# Changing a nanobody against a ribosomal protein L17-like target

The target is a ribosomal protein L17-like protein from Ostreococcus, possibly just one domain of it.

Target sequence: MRSSTLRILASQLVTKGKVTTTLAKAMEVRKLADRLISMSKQGSVDARRRIRAYLDTDEAHTKVSVELAGRYMDQQGGYTRVTRSKRRSGDGAQLAVVEFVPSERSKTF

Its site is a mostly helical surface running from D58 to M73, with V66 near the middle, flanked by the S40 to R48 stretch and the C-terminal tail. The binder is a 115-residue nanobody.

Starting binder: QVQLVESGGALVQPGGSLRLSCAASGFTFSNSILRWYRQAPGKEREWVAGMLVADDLTSYEDSVKGRFTISRDDARNTVYLQMNSLKPEDTAVYYCNVETDRNYWGQGTQVTVSS

Folding the sequences together gives this model.
């Protein structure tokens, strides 16, 4: 499996808030998404450049850096979850949904 | 020392417009992330709009797209939120957030949309 597939799935997850794929790919995409958000929260110029290089659209880059990093600013890790779904017809592959979870941050700041 | 002061909140009728301001002191916006949040009574604080200053890229929560516009004036060190076509569900305290190596918050400004 090429890294470009995981990059595309991560971009879809970031921009759409969830993505459905095989369980194996879902586990990898979850790790990538968590890492991207963690890098964005560090706020350095280098981290931003690496995020932009990995997420090849302005939409995805902005969503991670502005919205998602802001949503999860008060927690470390645990930004996404993977939920098993049905098996795909045809080859029978186990599918799963990767999605962002609600923030654990206090309702007041 | 960094300070953020929001202003411009008011009582306005549905369909009206307001412009919120957030004056910053103690730093410049270069390489900052600018955000507006809001919190209605009894609800979680929610992100509304934001900007990557270095990239000049903006993003908006779906419910405000096309109605709200974030902008900045670097000479005055001020962030703005232009709010058009206001609805009662936009009623909230609005907070300015600026992220550098740390996150800075203002005290908030009240926006009330009611007939």

Every structure and binding effect here is computed, and nothing has been measured. Numbering runs sequentially along each chain, without an antibody scheme. In each round, a script changes the running best, which at first is the starting binder.

## Round 1: N31->P, M51->A

Q: What do N31->P and M51->A do to binding?

A: They leave predicted binding about the same, so the starting binder stays. In CDR1, proline gives up a faint touch on target R48. In CDR2, alanine grazes target V66 just as methionine does. Little contact is at stake in either place.

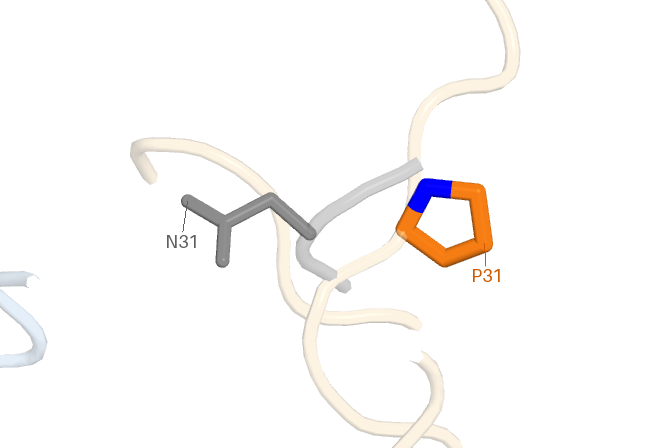
N31->P with the old binder laid onto the new pose and no target residue close enough to draw; close-ups show old side chains in gray, new ones in orange and target residues in blue. The close-ups each come from a single predicted structure, whose polar contacts are dashed; the text counts only contacts that most of the models share.

## Round 2: I33->L, D55->E, L57->Q

Q: Should I worry about I33->L, D55->E and L57->Q?

A: Yes, binding is predicted to worsen greatly, and the variant cannot be placed reliably. In the running best, I33 rests on target V66, D55 brushes target H61 and L57 lies against target D58. Reshaping one nonpolar contact and making another polar may spoil the fit, but no change is tested alone.

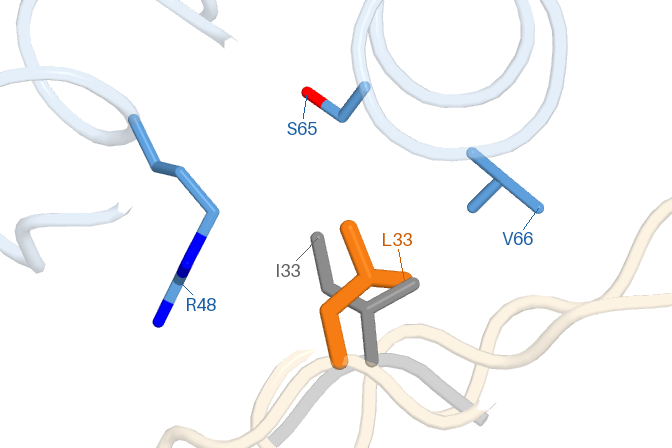
I33->L near target R48, S65 and V66.

## Round 3: G50->L, L52->S, L57->N

Q: How would G50->L, L52->S and L57->N alter the interaction?

A: They would probably weaken it severely, and no trustworthy pose emerges. These CDR2 changes remove the leucines covering target D58, T62, S65 and V66. They also add bulk where G50, which has no side chain, just reaches target V66. Either lost packing or crowding could be responsible.

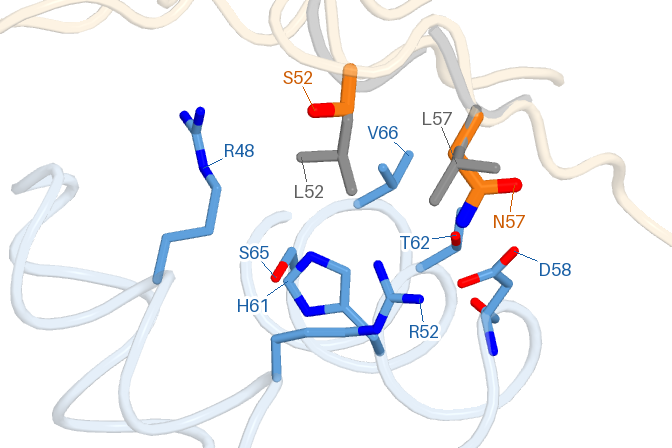
L52->S and L57->N laid onto the earlier pose, near target D58, T62, S65 and V66.

## Round 4: R35->L, G50->F

Q: What would you expect from R35->L and G50->F?

A: Expect much weaker binding, with no dependable pose. Binder R35 in CDR1 hydrogen-bonds to the backbone of target S65 and V66 and leans on target G70. A leucine side chain cannot make those bonds, and a ring at binder position 50 may not fit.

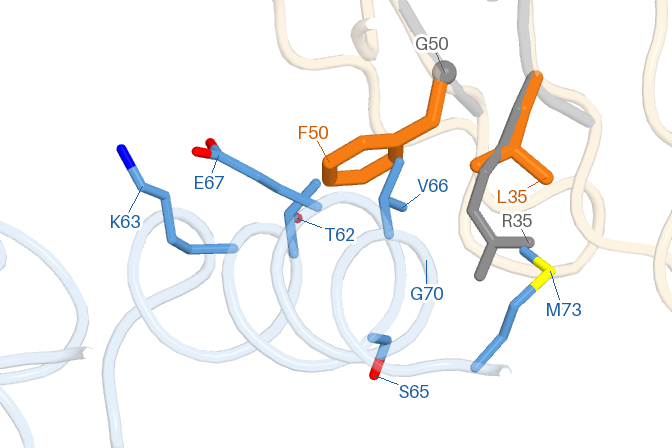
R35->L and G50->F laid onto the earlier pose, near target S65, V66 and G70.

## Round 5: L52->D, E99->Q, T100->K

Q: Explain the effect of L52->D, E99->Q and T100->K.

A: They enhance predicted binding, and all three carry forward in a new running best. Binder position 52 trades packing on target T62, S65 and V66 for a salt bridge with target R52, which binder D55 now also pairs with.

In CDR3, E99 only skims target S40, K41 and G43. Q99 hydrogen-bonds to the backbone of target S40 and K41, and its own backbone bonds to target R48. Unlike glutamate, glutamine can donate hydrogen bonds to backbone carbonyls, which plausibly helps. Binder K100 gains only light contact with target G43 and R48, while W47 and W105 lose packing on target V66 and M73 respectively. The credit belongs to the set.

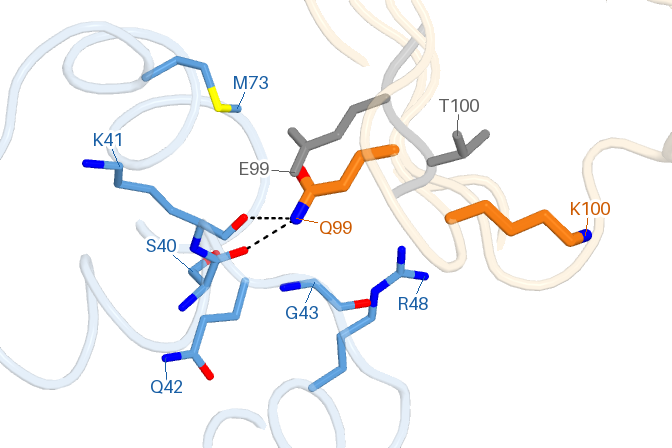
E99->Q and T100->K near target S40, K41, G43 and R48.

## Round 6: S32->Y, G50->W, T58->I

Q: Is there reason to worry about S32->Y, G50->W and T58->I?

A: Yes, predicted binding falls sharply and the placement becomes uncertain. The original residues only graze target R48, V66 and T62, respectively. All three replacements are larger, so light contact may not mean spare room.

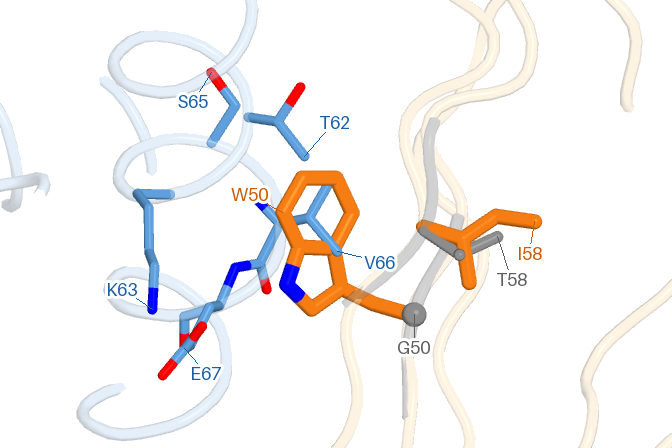
G50->W and T58->I laid onto the earlier pose, near target T62 and V66.

## Round 7: V53->M, A54->S

Q: How would V53->M and A54->S affect the interaction?

A: They are predicted to strengthen it, and both join the running best. Local contacts hardly explain this: CDR2 position 53 stays off the target, and S54 merely brushes target R52. Elsewhere, binder Q39 gains a hydrogen bond to the backbone of target K107, R45 packs against target F109 and S59 against target V66, while N103 loosens from target M73. The binder may be settling a little differently.

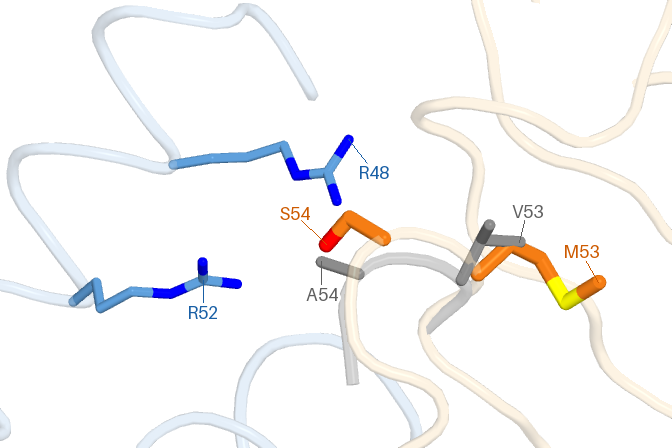
A54->S and V53->M near target R48 and R52.

## Round 8: D55->T, D56->G, N103->Y

Q: What should I expect from D55->T, D56->G and N103->Y?

A: Expect stronger binding, probably; this becomes the running best. In CDR3, N103 only grazes target M73, whereas Y103 packs against it and hydrogen-bonds to the backbone of target K41. Tyrosine offers a ring for the methionine and a polar tip for the backbone.

Binder position 55 gives up its salt bridge with target R52, so that pairing appears dispensable, and position 56 has no lasting contact before or after. The tyrosine is the likeliest contributor, though it is not isolated.

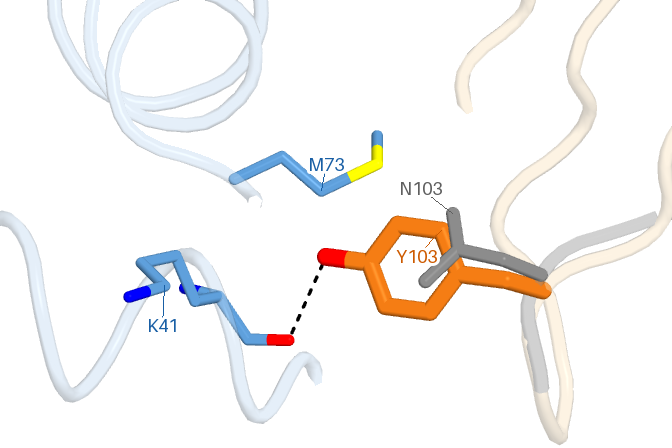
N103->Y near target K41 and M73.

## Round 9: I33->V, N97->D, Y103->R

Q: What do I33->V, N97->D and Y103->R do to binding?

A: They impair predicted binding. Binder V33 still meets target V66, and D97 loses a faint touch on target M73. Binder R103 stays on M73 and adds a salt bridge with target D74, but loses the bond to target K41. Binder Y37 and W105 also stop packing on M73, and Q99 loses its bond to target S40. The new charge pair does not seem to cover these losses.

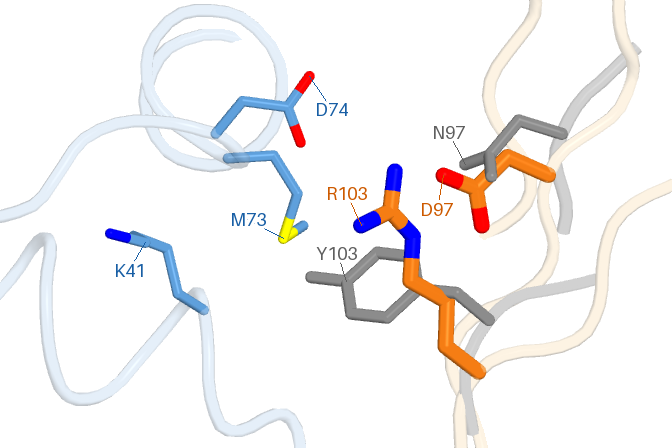
Y103->R and N97->D near target K41, M73 and D74.

## Round 10: D52->F, L57->I

Q: Should D52->F and L57->I concern me?

A: Yes, binding is predicted to worsen. By now, binder D52 only brushes target H61, S65 and V66, and phenylalanine packs on H61 and V66. Binder I57 keeps leucine's contacts with target D58 and T62, and I33 gains packing on target S65. With more packing on show, the contacts do not explain the decline.

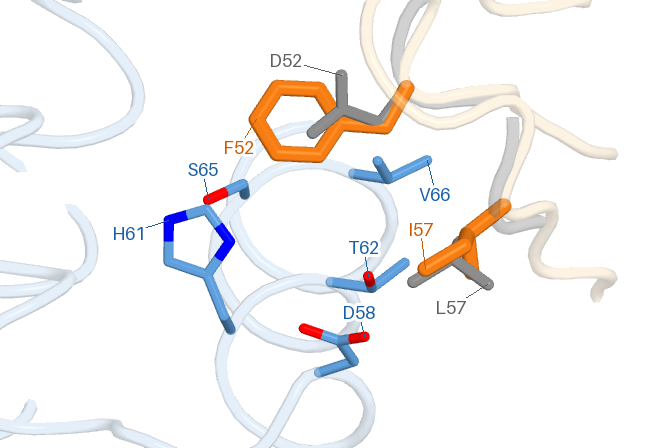
D52->F and L57->I near target D58, H61, T62 and V66.

## Round 11: M51->L, Y103->Q

Q: How would M51->L and Y103->Q shift the interaction?

A: They would likely weaken it. Binder position 51 grazes target V66 either way. Binder Q103 still lies against target M73 but makes no bond to target K41, and W105 slips off M73. Glutamine may lack the reach and broad face to serve both sites.

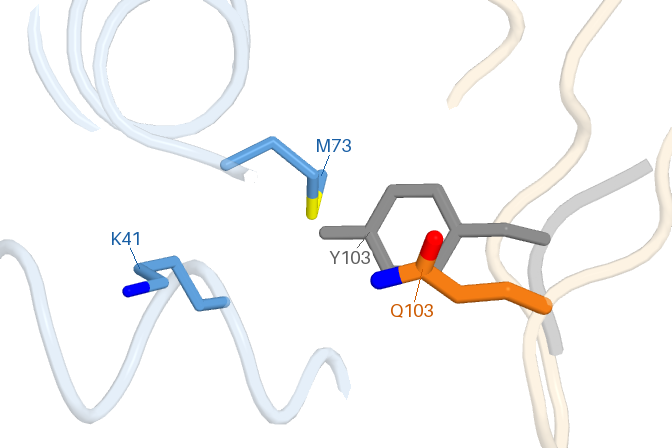
Y103->Q near target K41 and M73.

## Round 12: L57->Y, S59->R

Q: What would you expect with L57->Y and S59->R?

A: Expect roughly unchanged binding, so the running best stays. Binder Y57 keeps the packing on target D58 and T62 and adds a hydrogen bond to D58. Binder R59 replaces serine's hydrogen bond to target E67 with a salt bridge, and lies along target T62, K63, V66 and E67. Its positive charge sits close to that of K63, which may offset the gains.

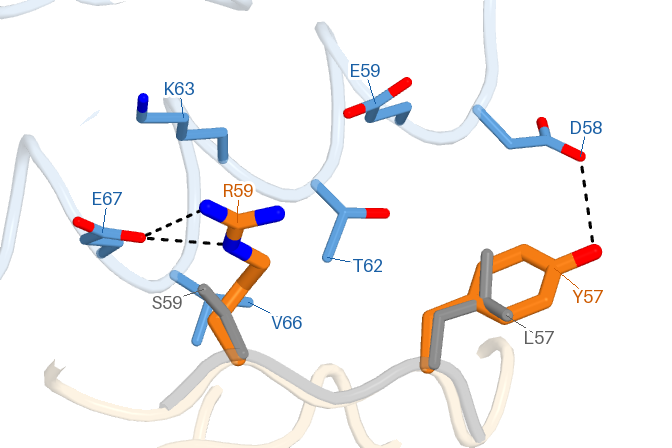
S59->R and L57->Y near target D58, T62, K63 and E67.

## Round 13: G50->D, T58->A, Y103->W

Q: Explain what G50->D, T58->A and Y103->W do.

A: They badly impair predicted binding. Binder W103 preserves the bond to target K41 and the packing on target M73, and adds packing on K41. Binder D50 presses a charge against nonpolar target V66, and A58 loses a slight touch on target T62. Binder N31, L57 and S59 lose their holds on target R48, D58 and E67, respectively. This pattern points more toward CDR2 than toward the tryptophan.

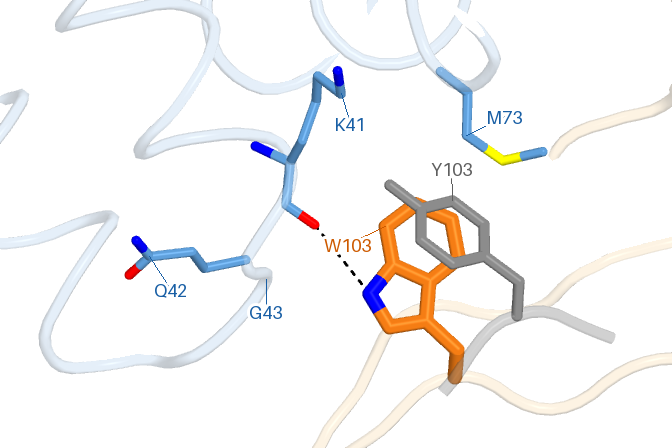
Y103->W near target K41, Q42, G43 and M73.

## Round 14: L57->I, S59->P, N97->E

Q: Need I worry about L57->I, S59->P and N97->E?

A: No, they seem to leave predicted binding about level, and the running best stands. Binder I57 again keeps its packing, and E97 grazes target M73 as asparagine does. Binder P59 exchanges the hydrogen bond to target E67 for packing on target T62, V66 and E67, while Y37 loses its bond to the backbone of target G70. Gains and losses may balance.

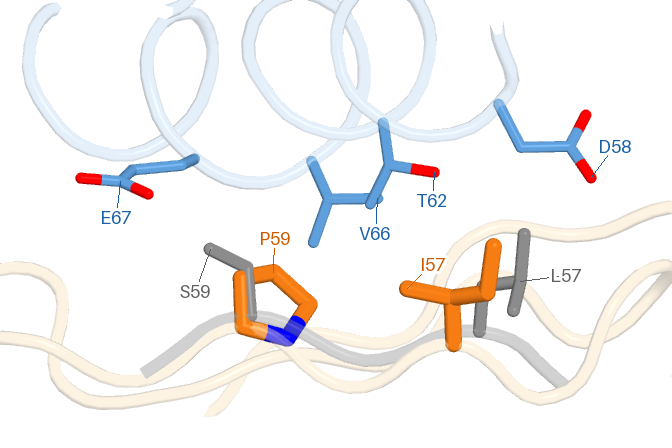
S59->P and L57->I near target D58, T62, V66 and E67.

## Round 15: N31->W, G50->Y, Q99->E

Q: How would N31->W, G50->Y and Q99->E affect the interaction?

A: They would probably weaken it drastically, leaving no credible pose. Glutamate removes the amide with which binder Q99 bonds to the backbone of target S40 and K41. Large rings also replace N31, whose backbone bonds to target R48, and G50 beside target V66. Any of these could contribute.

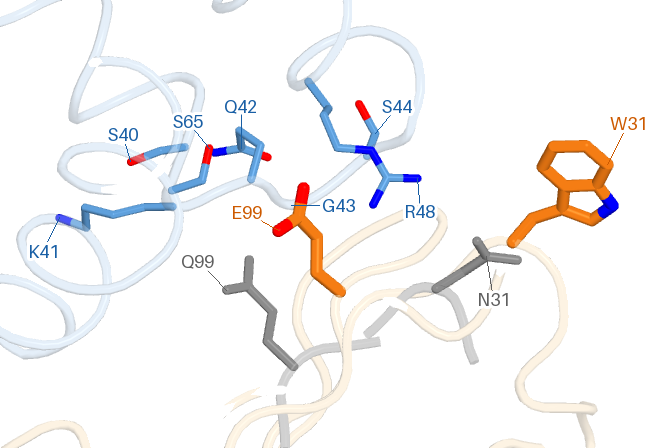
Q99->E and N31->W near target S40, K41 and R48.

## Round 16: G50->I, T58->L, Y103->I

Q: What is expected from G50->I, T58->L and Y103->I?

A: Expect far weaker binding, with the binder's position unresolved. Isoleucine at binder position 103 has no polar tip for the backbone of target K41. The other changes add bulk near target V66 and T62, where crowding is again plausible.

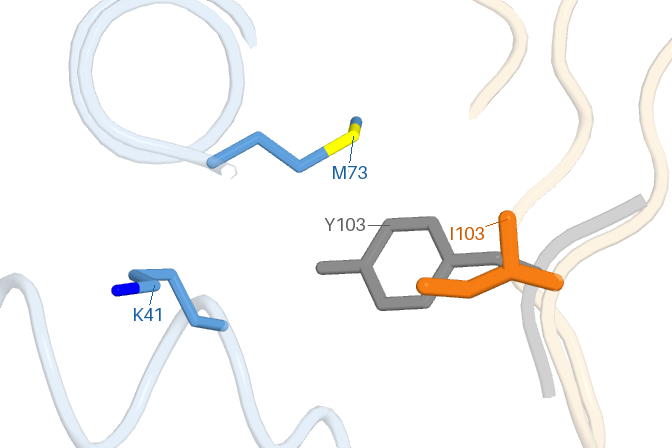
Y103->I laid onto the earlier pose, near target K41 and M73.

## Round 17: R35->G, D52->Y, Q99->L

Q: What do R35->G, D52->Y and Q99->L do to binding?

A: They impair predicted binding. Binder G35 loses the bonds to the backbone of target S65 and V66, and Y37 its bond to target G70. Binder L99 packs on target G43 and bonds through its backbone to target R48, but drops the bonds to target S40 and K41. Binder Y52 packs on target H61, S65 and V66, and I33 on S65. The extra packing appears to be a poor substitute for those hydrogen bonds.

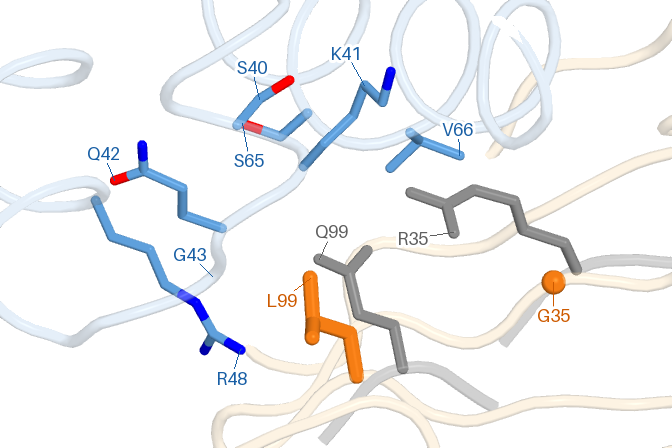
Q99->L and R35->G near target S40, K41, S65 and V66.

## Round 18: G50->R, L57->I, Y103->F

Q: Should I be wary of G50->R, L57->I and Y103->F?

A: Yes, predicted binding drops steeply, and no pose is convincing. L57->I is tolerated in round 14, which shifts suspicion to the others. Phenylalanine lacks tyrosine's hydroxyl for bonding to target K41, and arginine puts a long, charged chain beside target V66.

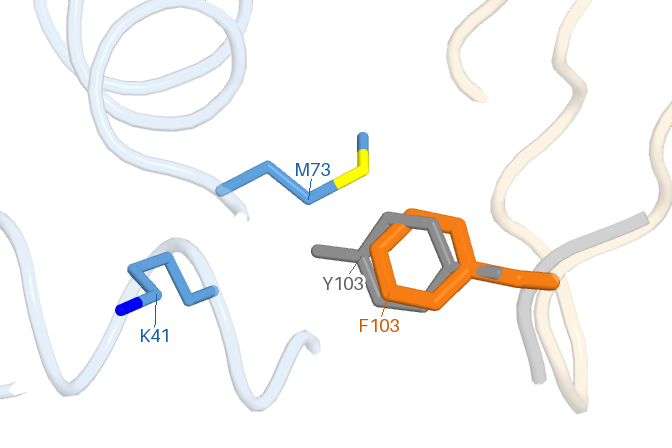
Y103->F laid onto the earlier pose, near target K41 and M73.

## Round 19: M51->P, T58->G, S59->D

Q: How would M51->P, T58->G and S59->D alter the interaction?

A: They would likely weaken it greatly, and the variant has no reliable placement. Binder M51 and T58 only brush target V66 and T62, but proline and glycine could destabilize the strands around CDR2. Aspartate replaces the serine that bonds to target E67, inviting repulsion between like charges.

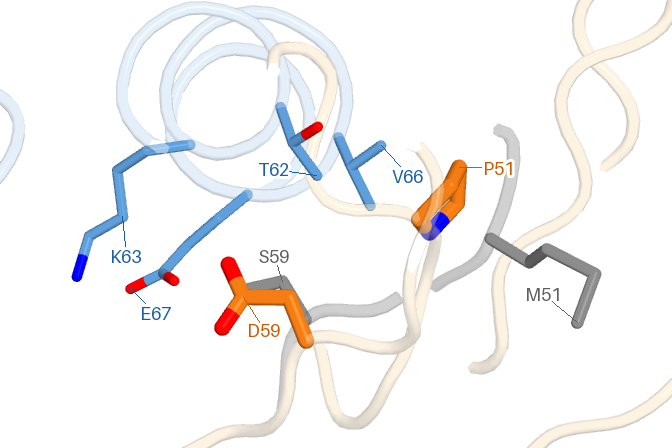
S59->D and M51->P laid onto the earlier pose, near target T62, V66 and E67.

## The overall best and what this target wants

The best design comes from round 8 and carries L52->D, V53->M, A54->S, D55->T, D56->G, E99->Q, T100->K and N103->Y. It is predicted to bind far better than the starting binder, with a confidently modelled interface.

Final binder: QVQLVESGGALVQPGGSLRLSCAASGFTFSNSILRWYRQAPGKEREWVAGMDMSTGLTSYEDSVKGRFTISRDDARNTVYLQMNSLKPEDTAVYYCNVQKDRYYWGQGTQVTVSS

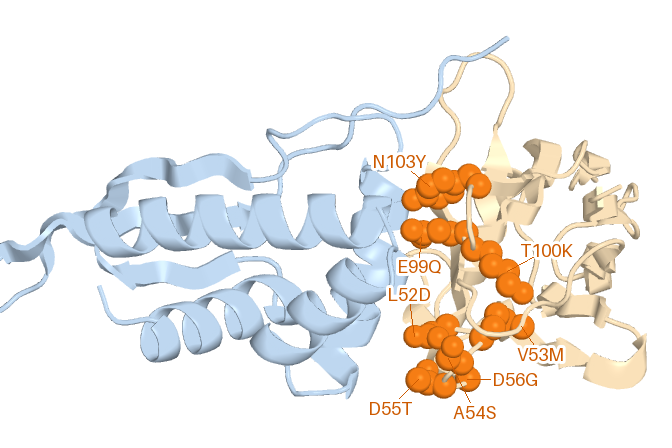
The whole final complex, with the target pale blue, the binder pale orange and side chains that differ from the start as orange spheres.

The predictions favor side chains that hydrogen-bond to the target's backbone: binder R35 to target S65 and V66, Y37 to G70, and Q99 to S40 and K41. Binder position 103 appears to want a ring with a hydrogen-bond donor, such as tyrosine, spanning target K41 and M73.

Around these bonds, the favored design packs binder I33 on target V66, W47 on E67 and G70, and W105 on M73, while E44 meets the target's tail and N31 bonds to target R48. Binder positions 57 and 59, facing target D58, T62 and E67, accept some variety without predicted gain.

The predictions argue for keeping glycine at binder position 50, since every variant replacing it fares far worse, though always alongside other changes. They also discourage aromatic rings at binder position 52, probably an acid at 59, and giving up the backbone bonds of R35, Q99 or Y103 for extra packing or a salt bridge.